Scientist: What surface does this minibinder cover on its target, the ribosomal silencing factor RsfS from Pseudomonadota?

The target sequence is MKNPPILAEQQTALAKTTLDDRKAENIVAINLVGKSSMAEAMLIATGTSRTHVLSLAEYTMQALKEAGAQIHGVEGTENGEWVLIDTGDIIVHIFQEEARELYRLDRLWAVNFDEPTDDEQLDLTANL

The starting binder is PSRMEEIKERLRRIAERVRARGVIEEAEILERILRPPTGDVSDDMFARYILKPAELIDEAARR

Predicted structure:
């Protein structure tokens, strides 16, 4: 029997492990519940080059597919400066450093009123 | 009229409002994002991942 449908929390953990194993830098998880209905969580990570970003995206997509997640969409692979993977349950963003510094998604999505904490940013605590 | 141009104009107005309310770092981020050129990011993705949090920041700044 194939694996049961995997939850956003499990997808986040798997994507984080895959990115870490493949040497992504500065991996951040953000809880989107209460901020956007597009997904439950967002991961943000840095690759060291265009080729590294594309490789991270490929490994992450493969790992998610093998675990039973669906890949709803992929954007940015032509340029490789900002690639995202949308599973419908989570969004994985993989940036080159310059693009990450430009868009500052970590900062923009960390707005949780006054004092976001690691616990608030990682409301999927079971897999942290 | 381009969808991307409409999104960027809304973003510019948000940056102006939040700056006026003292939310300076986030305003600077939005202002920097608005400088051309923009990469391969689609207008849907720009709206979902840039404009949406800007709107949340704008709402928070009004409180």
């Amino acid at each position: 029997m194939k694996n049961p449908p995997i939850l956003a929390e499990q997808q986040t953990a798997l994507a984080k492990t895959t990115l870490d194993d493949r040497k992504a830098e500065n991996i951040v998880a953000i809880n989107l519940v209460g901020k956007s209905s597009m997904a439950e969580a967002m991961l943000i990570a840095t690759g060291t080059s265009r080729t590294h970003v594309l490789s991270l995206a490929e490994y992450t997509m493969q790992a998610l597919k093998e675990a039973g997640a669906q890949i709803h969409g992929v954007e940015g692979t032509e340029n490789g400066e900002w690639v995202l993977i949308d599973t419908g349950d989570i969004i994985v963003h993989i940036f080159q450093e310059e693009a990450r510094e430009l868009y500052r998604l970590d900062r923009l999505w960390a707005v949780n009123f006054d004092e976001p904490t690691d616990d608030e940013q990682l409301d999927l605590t079971a897999n942290l | 009229p381009s969808r991307m141009e409409e999104i960027k104009e809304r973003l510019r107005r948000i940056a102006e409002r939040v700056r006026a309310r003292g939310v300076i770092e986030e305003a600077e981020i939005l202002e920097r994002i608005l400088r051309p050129p923009t990469g391969d990011v689609s207008d849907d993705m720009f709206a979902r991942y840039i404009l949406k949090p800007a709107e949340l920041i704008d709402e928070a700044a009004r409180r």

Colleague: It covers a largely hydrophobic patch formed by the target's strands, including Trp82 and Leu84, and a helical stretch carrying Tyr103, Leu108 and Trp109. The target's Glu75, Arg104 and Arg107 add charge. The binder meets this surface with its second and third helices and the loop between them. All structures and binding outcomes here are computed, not measured.

Scientist: Take the first step. What happens to the binder with histidine in place of Arg32, valine in place of Ile50 and valine in place of Ile57?

Colleague: It comes out far behind the starting design in the prediction. In the second helix, His32 trades a hydrogen bond to the target's Glu101 backbone for contact with Leu102. In the third, Val50 still meets the target's Trp82 and Tyr103, but Val57 loses Val111 and only grazes Leu108. Shorter side chains may loosen the packing, though no swap is tested alone.

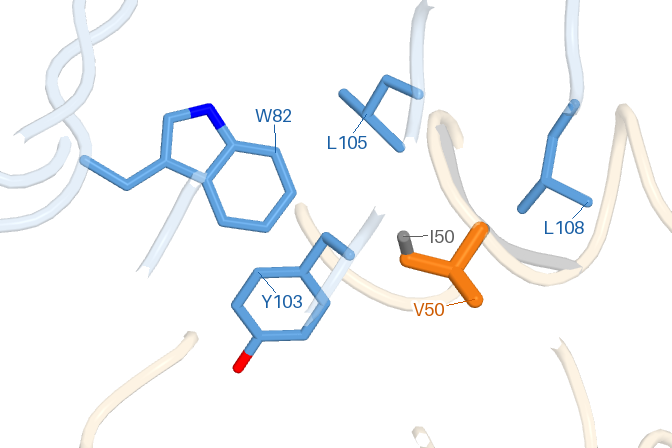
Valine in place of Ile50 near the target's Trp82 and Tyr103, with the old side chain gray, the new one orange and target residues blue. Here and below, any dashes link polar atoms that lie close in one sampled model; the text counts only contacts that most of the models share.

Scientist: What about glutamine in place of Arg32, tyrosine in place of Ile33 and tryptophan in place of Pro53?

Colleague: That falls far behind in the prediction, with no reliable placement of the binder. Ile33, in the second helix, normally rests on the target's Tyr103, and Pro53, in the third, on Leu108 and Trp109. Large rings may not fit there, but that is only an inference.

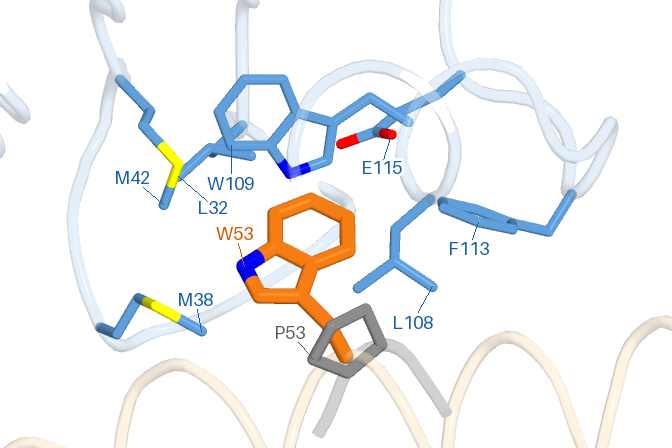
Tryptophan in place of Pro53, with the target's Leu108, Trp109 and Phe113.

Scientist: And phenylalanine in place of Glu26, with aspartate in place of Ile29?

Colleague: The pair comes out behind in the prediction. On the second helix, Phe26 gives up a salt bridge to the target's Arg107 and touches Leu108. Asp29 takes over that bridge but loses isoleucine's packing against Arg104, Arg107 and Leu108. Exchanging the charged and hydrophobic roles seems a poor trade.

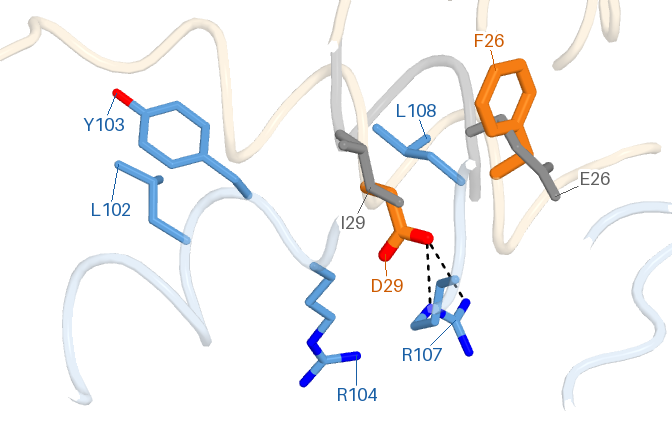
Aspartate in place of Ile29 and phenylalanine in place of Glu26, beside the target's Arg104, Arg107 and Leu108.

Scientist: How about valine in place of Glu25, phenylalanine in place of Met45 and lysine in place of Arg63?

Colleague: The prediction puts it far behind. Val25, in the second helix, cannot keep glutamate's salt bridges to the target's Arg104 and Arg107. Phe45, in the third, reaches the target's Trp82 and His93, while the binder's Val41 and Tyr49 lose Trp82, suggesting that the ring displaces them. Lys63, at the tail, loses only a faint contact.

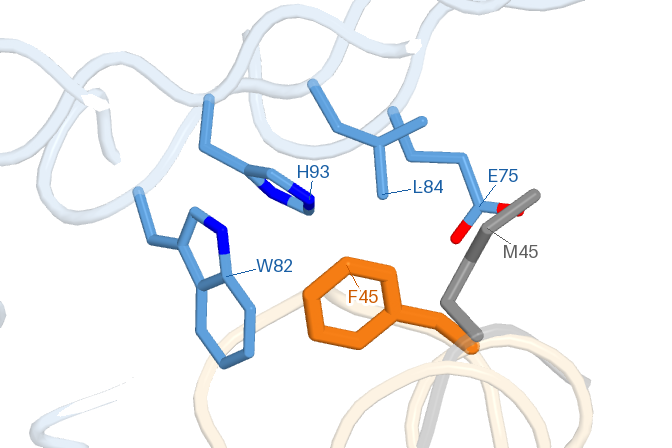
Phenylalanine in place of Met45, among the target's Glu75, Trp82, Leu84 and His93.

Scientist: What do glycine in place of Asp40 and alanine in place of Pro53 do?

Colleague: They come out ahead in the prediction, and both are carried forward in the running best. In the loop, Gly40 gives up a hydrogen bond to the target's Asn79 but removes a negative charge close to Glu78. Ala53 keeps the target's Trp109, though not Leu108, and alanine suits a helix better than proline. Along that helix, Arg48 gains a salt bridge to the target's Glu75, Tyr49 reaches Leu105 and Leu56 reaches Trp109. Less repulsion, a better seated helix or both could explain it.

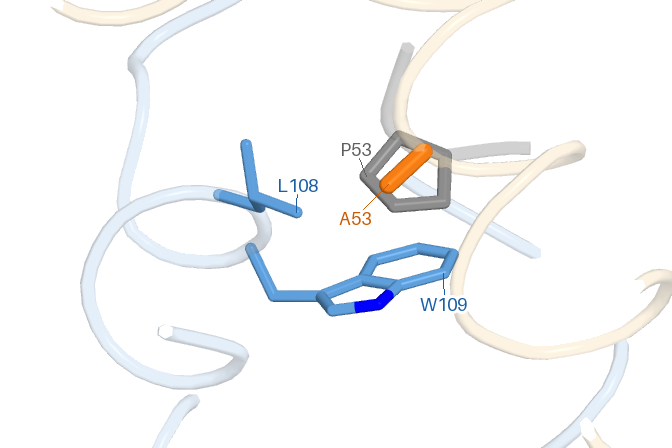
Alanine in place of Pro53, beside the target's Leu108 and Trp109.

Scientist: From there, what about leucine in place of Arg21 and leucine in place of Ala60?

Colleague: It comes out level with the running best in the prediction, so neither stays. Position 21, in the first helix, has no lasting target contact either way. Leu60, late in the third helix, lies against the target's Phe113 as alanine already does.

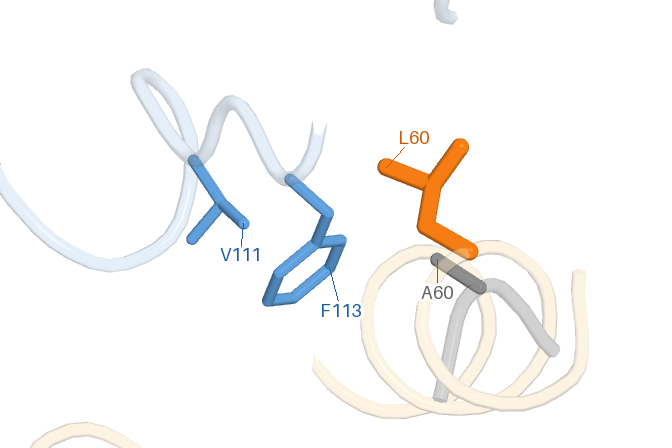
Leucine in place of Ala60, near the target's Val111 and Phe113.

Scientist: And leucine in place of Glu6, again with leucine in place of Ala60?

Colleague: The prediction is again about even, and the running best stays. Position 6, in the first helix, is also off the interface, and Leu60 still meets the target's Phe113. Leucine appears tolerated there without adding anything.

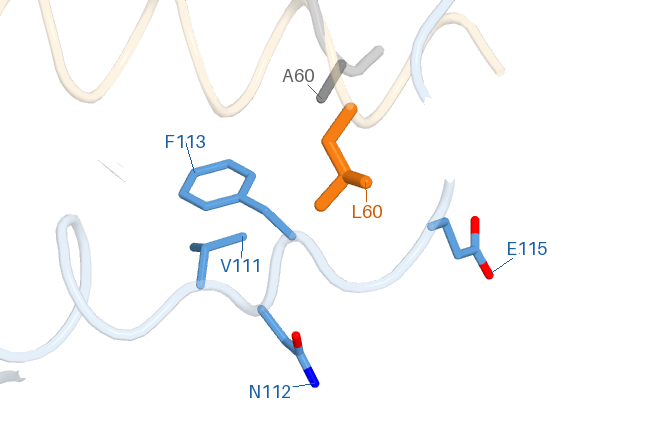
Leucine in place of Ala60, with the target's Phe113 and neighboring Val111, Asn112 and Glu115.

Scientist: What about methionine in place of Ile29, serine in place of Tyr49 and methionine in place of Ile50?

Colleague: This step lands far behind in the prediction, and the binder's position becomes uncertain. Tyr49 normally nestles among the target's Met38, Met42, Trp82, Leu84, Ile91, His93 and Leu105, with a backbone hydrogen bond to Trp109. Serine is too small to fill that space, a likely cause, although both isoleucines also sit at the interface.

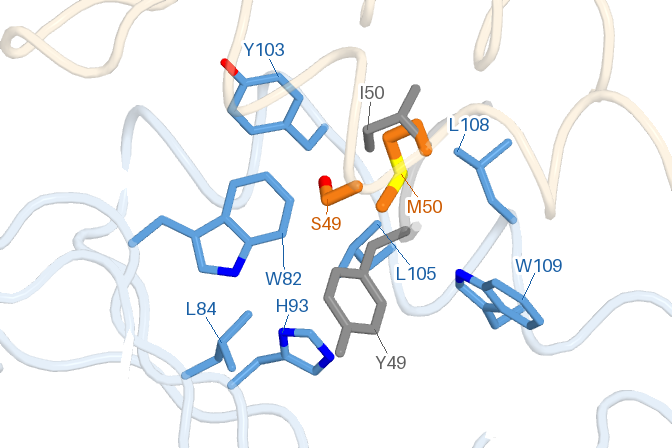
Serine in place of Tyr49 and methionine in place of Ile50, laid onto the earlier design's pose near the target's Trp82, His93 and Trp109.

Scientist: How does it fare with histidine in place of Met45 and phenylalanine in place of Ala60?

Colleague: It comes out far behind in the prediction. His45 forms a hydrogen bond to the target's Glu75 but loses Trp82, and the binder's Arg48 loses its bridge to Glu75. Phe60 leaves the target's Phe113 for Gln121. The new polar contact apparently cannot offset the lost packing.

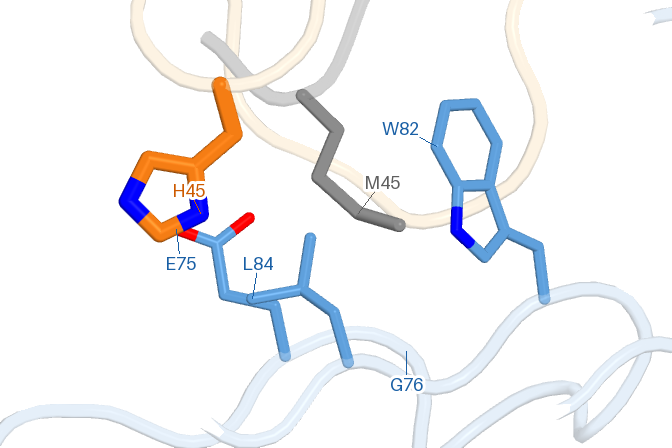
Histidine in place of Met45, near the target's Glu75, Trp82 and Leu84.

Scientist: And leucine in place of Ile33, glutamate in place of Gly39 and glutamine in place of Arg48?

Colleague: That one trails the running best in the prediction. Leu33 keeps the target's Tyr103 and adds Leu102, while Glu39, in the loop, only brushes Asn79. Neutral Gln48 loses the salt bridge to the target's Glu75. Making the binder more negative near an acidic patch may be the cost.

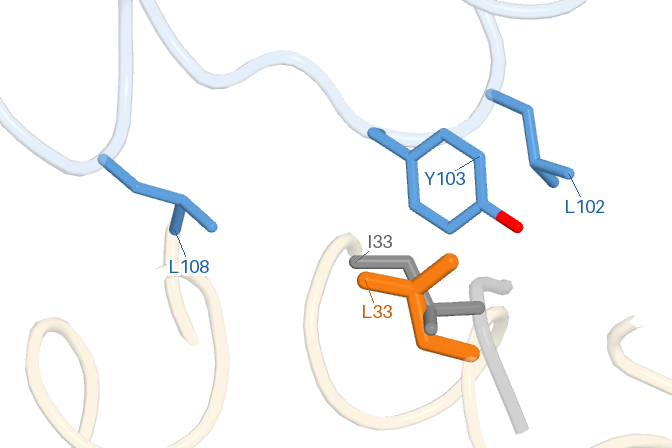
Leucine in place of Ile33, beside the target's Leu102, Tyr103 and Leu108.

Scientist: What of leucine in place of Met45 and lysine in place of Ala60?

Colleague: The prediction places it behind. Leu45 holds the target's Trp82 and Leu84 but no longer reaches Glu75, and Lys60 still touches Phe113. Methionine's longer, flexible chain may span this site better, though the lysine could also contribute.

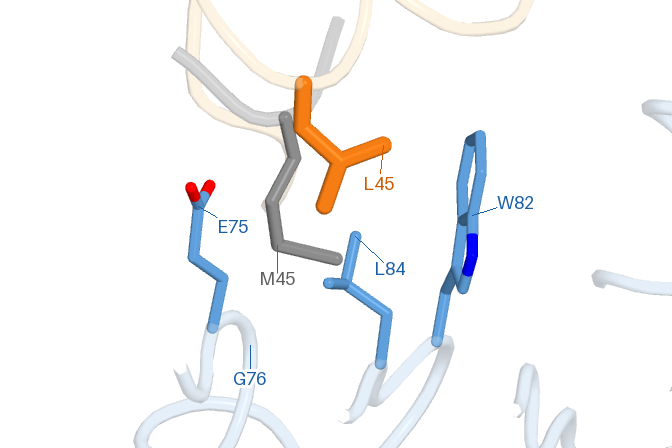
Leucine in place of Met45, with the target's Glu75, Trp82 and Leu84.

Scientist: What happens with threonine in place of Ile29, alanine in place of Met45 and tyrosine in place of Leu56?

Colleague: Together they come out far behind in the prediction. Thr29 loses the target's Arg107, Ala45 loses Trp82 and scarcely reaches Glu75 or Leu84, and Tyr56 leaves Trp109 and Phe113 for Lys35. Packing thins along both helices, which probably explains the drop.

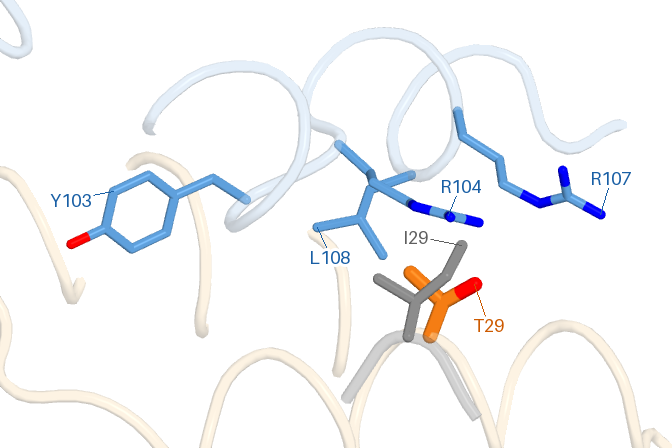
Threonine in place of Ile29, near the target's Arg104, Arg107 and Leu108.

Scientist: And leucine in place of Met45, with aspartate in place of Lys52?

Colleague: It ends up far behind in the prediction. This time Leu45 keeps the target's Glu75 and Leu84 but loses Trp82, and the binder's Arg48 loses its salt bridge. Asp52, in the third helix, still touches the target's Trp109, though a short acid likely suits an aromatic ring less well than lysine does. In neither setting does leucine cover everything methionine does.

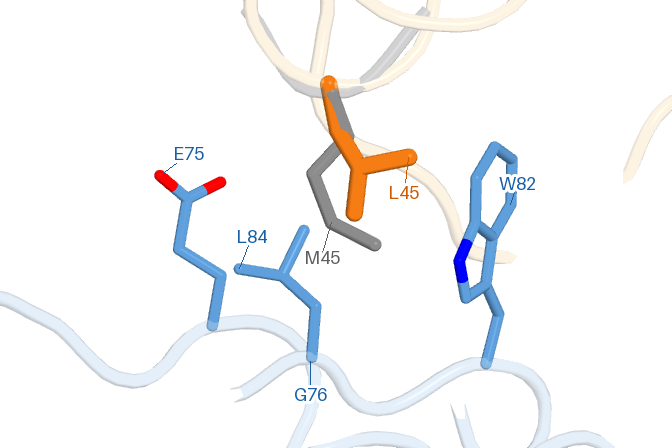
Leucine in place of Met45, shown against the target's Glu75, Gly76, Trp82 and Leu84.

Scientist: What about lysine in place of Glu25, valine in place of Ile33 and isoleucine in place of Arg48?

Colleague: Here the binder comes out far behind in the prediction. Lys25 replaces salt bridges to the target's Arg104 and Arg107 with a positive charge beside Arg107. Ile48 trades its bridge to the target's Glu75 for contact with Met38, while Val33 keeps Tyr103 and adds Leu102. The spoiled charge pairing is the likeliest explanation.

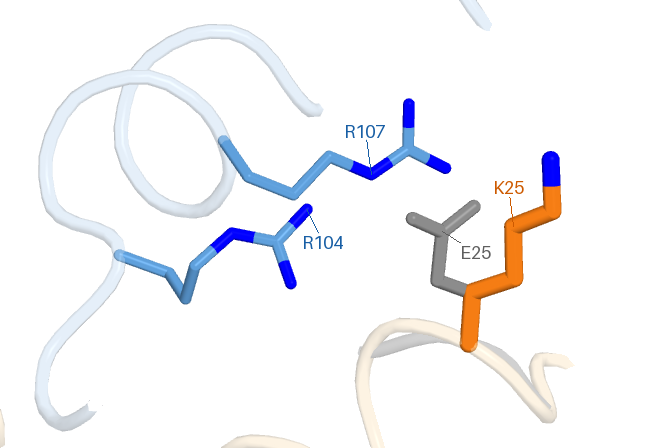
Lysine in place of Glu25, facing the target's Arg104 and Arg107.

Scientist: And leucine in place of Ile29, with lysine in place of Tyr49?

Colleague: The prediction leaves it far behind, without a dependable binding arrangement. Lysine would put a charge into the mostly hydrophobic pocket that tyrosine fills. Both steps that replace Tyr49 lose a clear placement, but both also alter Ile29, so the tyrosine's role remains an inference.

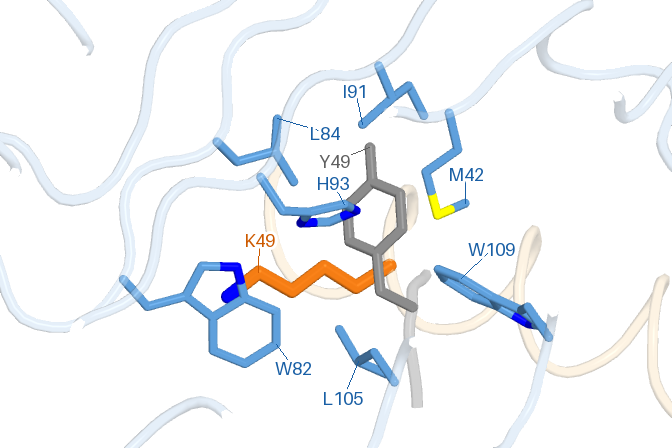
Lysine in place of Tyr49, with the target's Met42, Trp82, Leu84, Ile91 and His93.

Scientist: What about leucine in place of Arg21, serine in place of Pro36 and glutamate in place of Asp58?

Colleague: These come out ahead in the prediction and join the running best. Ser36, in the loop, touches the target's Leu102 just as proline does. Positions 21 and 58, in the first and third helices, have no lasting target contact before or after. The contacts do not explain the gain.

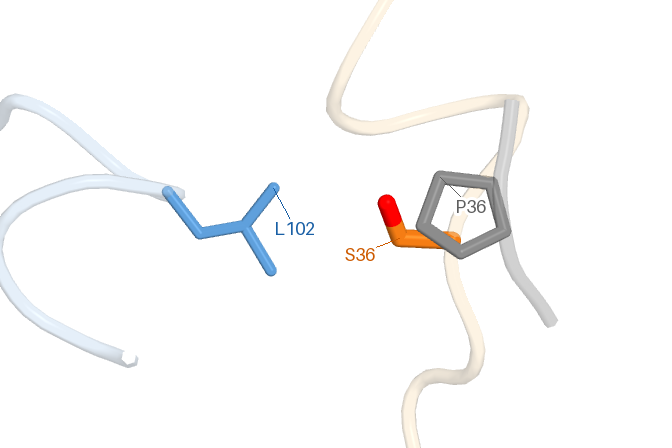
Serine in place of Pro36, next to the target's Leu102.

Scientist: Which design is best overall?

Colleague: That one, with Leu21, Ser36, Gly40, Ala53 and Glu58. It comes out ahead of the start in the prediction, with a confidently modelled interface.

Its sequence is PSRMEEIKERLRRIAERVRALGVIEEAEILERILRSPTGGVSDDMFARYILKAAELIEEAARR

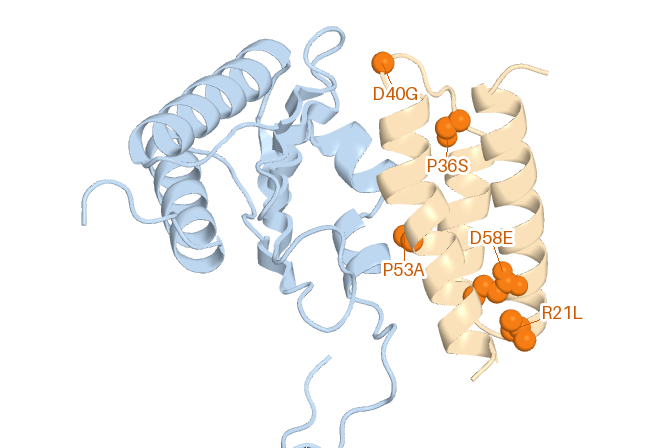
The whole final complex, with the target pale blue, the binder pale orange and side chains that differ from the start as orange spheres.

Scientist: So what does this target want from a binder?

Colleague: The predictions favor an aromatic anchor, Tyr49, in the pocket around the target's Trp82, Leu84 and His93, with flexible Met45 beside it. They favor hydrophobic binder residues at 29, 33, 50, 56 and 57, covering the target's Tyr103, Leu108 and Trp109. Charges should be complementary: the binder's Glu25 and Glu26 face the target's arginines, and its Arg48 pairs with an acid, Asp86 in the final design. Glycine at 40 and alanine at 53 are favored together.

The predictions argue against shrinking the core side chains, putting bulky rings at 45 or 53, placing a charge at 49, or bringing like charges together. Because the swaps come in groups, these preferences are inferred from patterns across steps.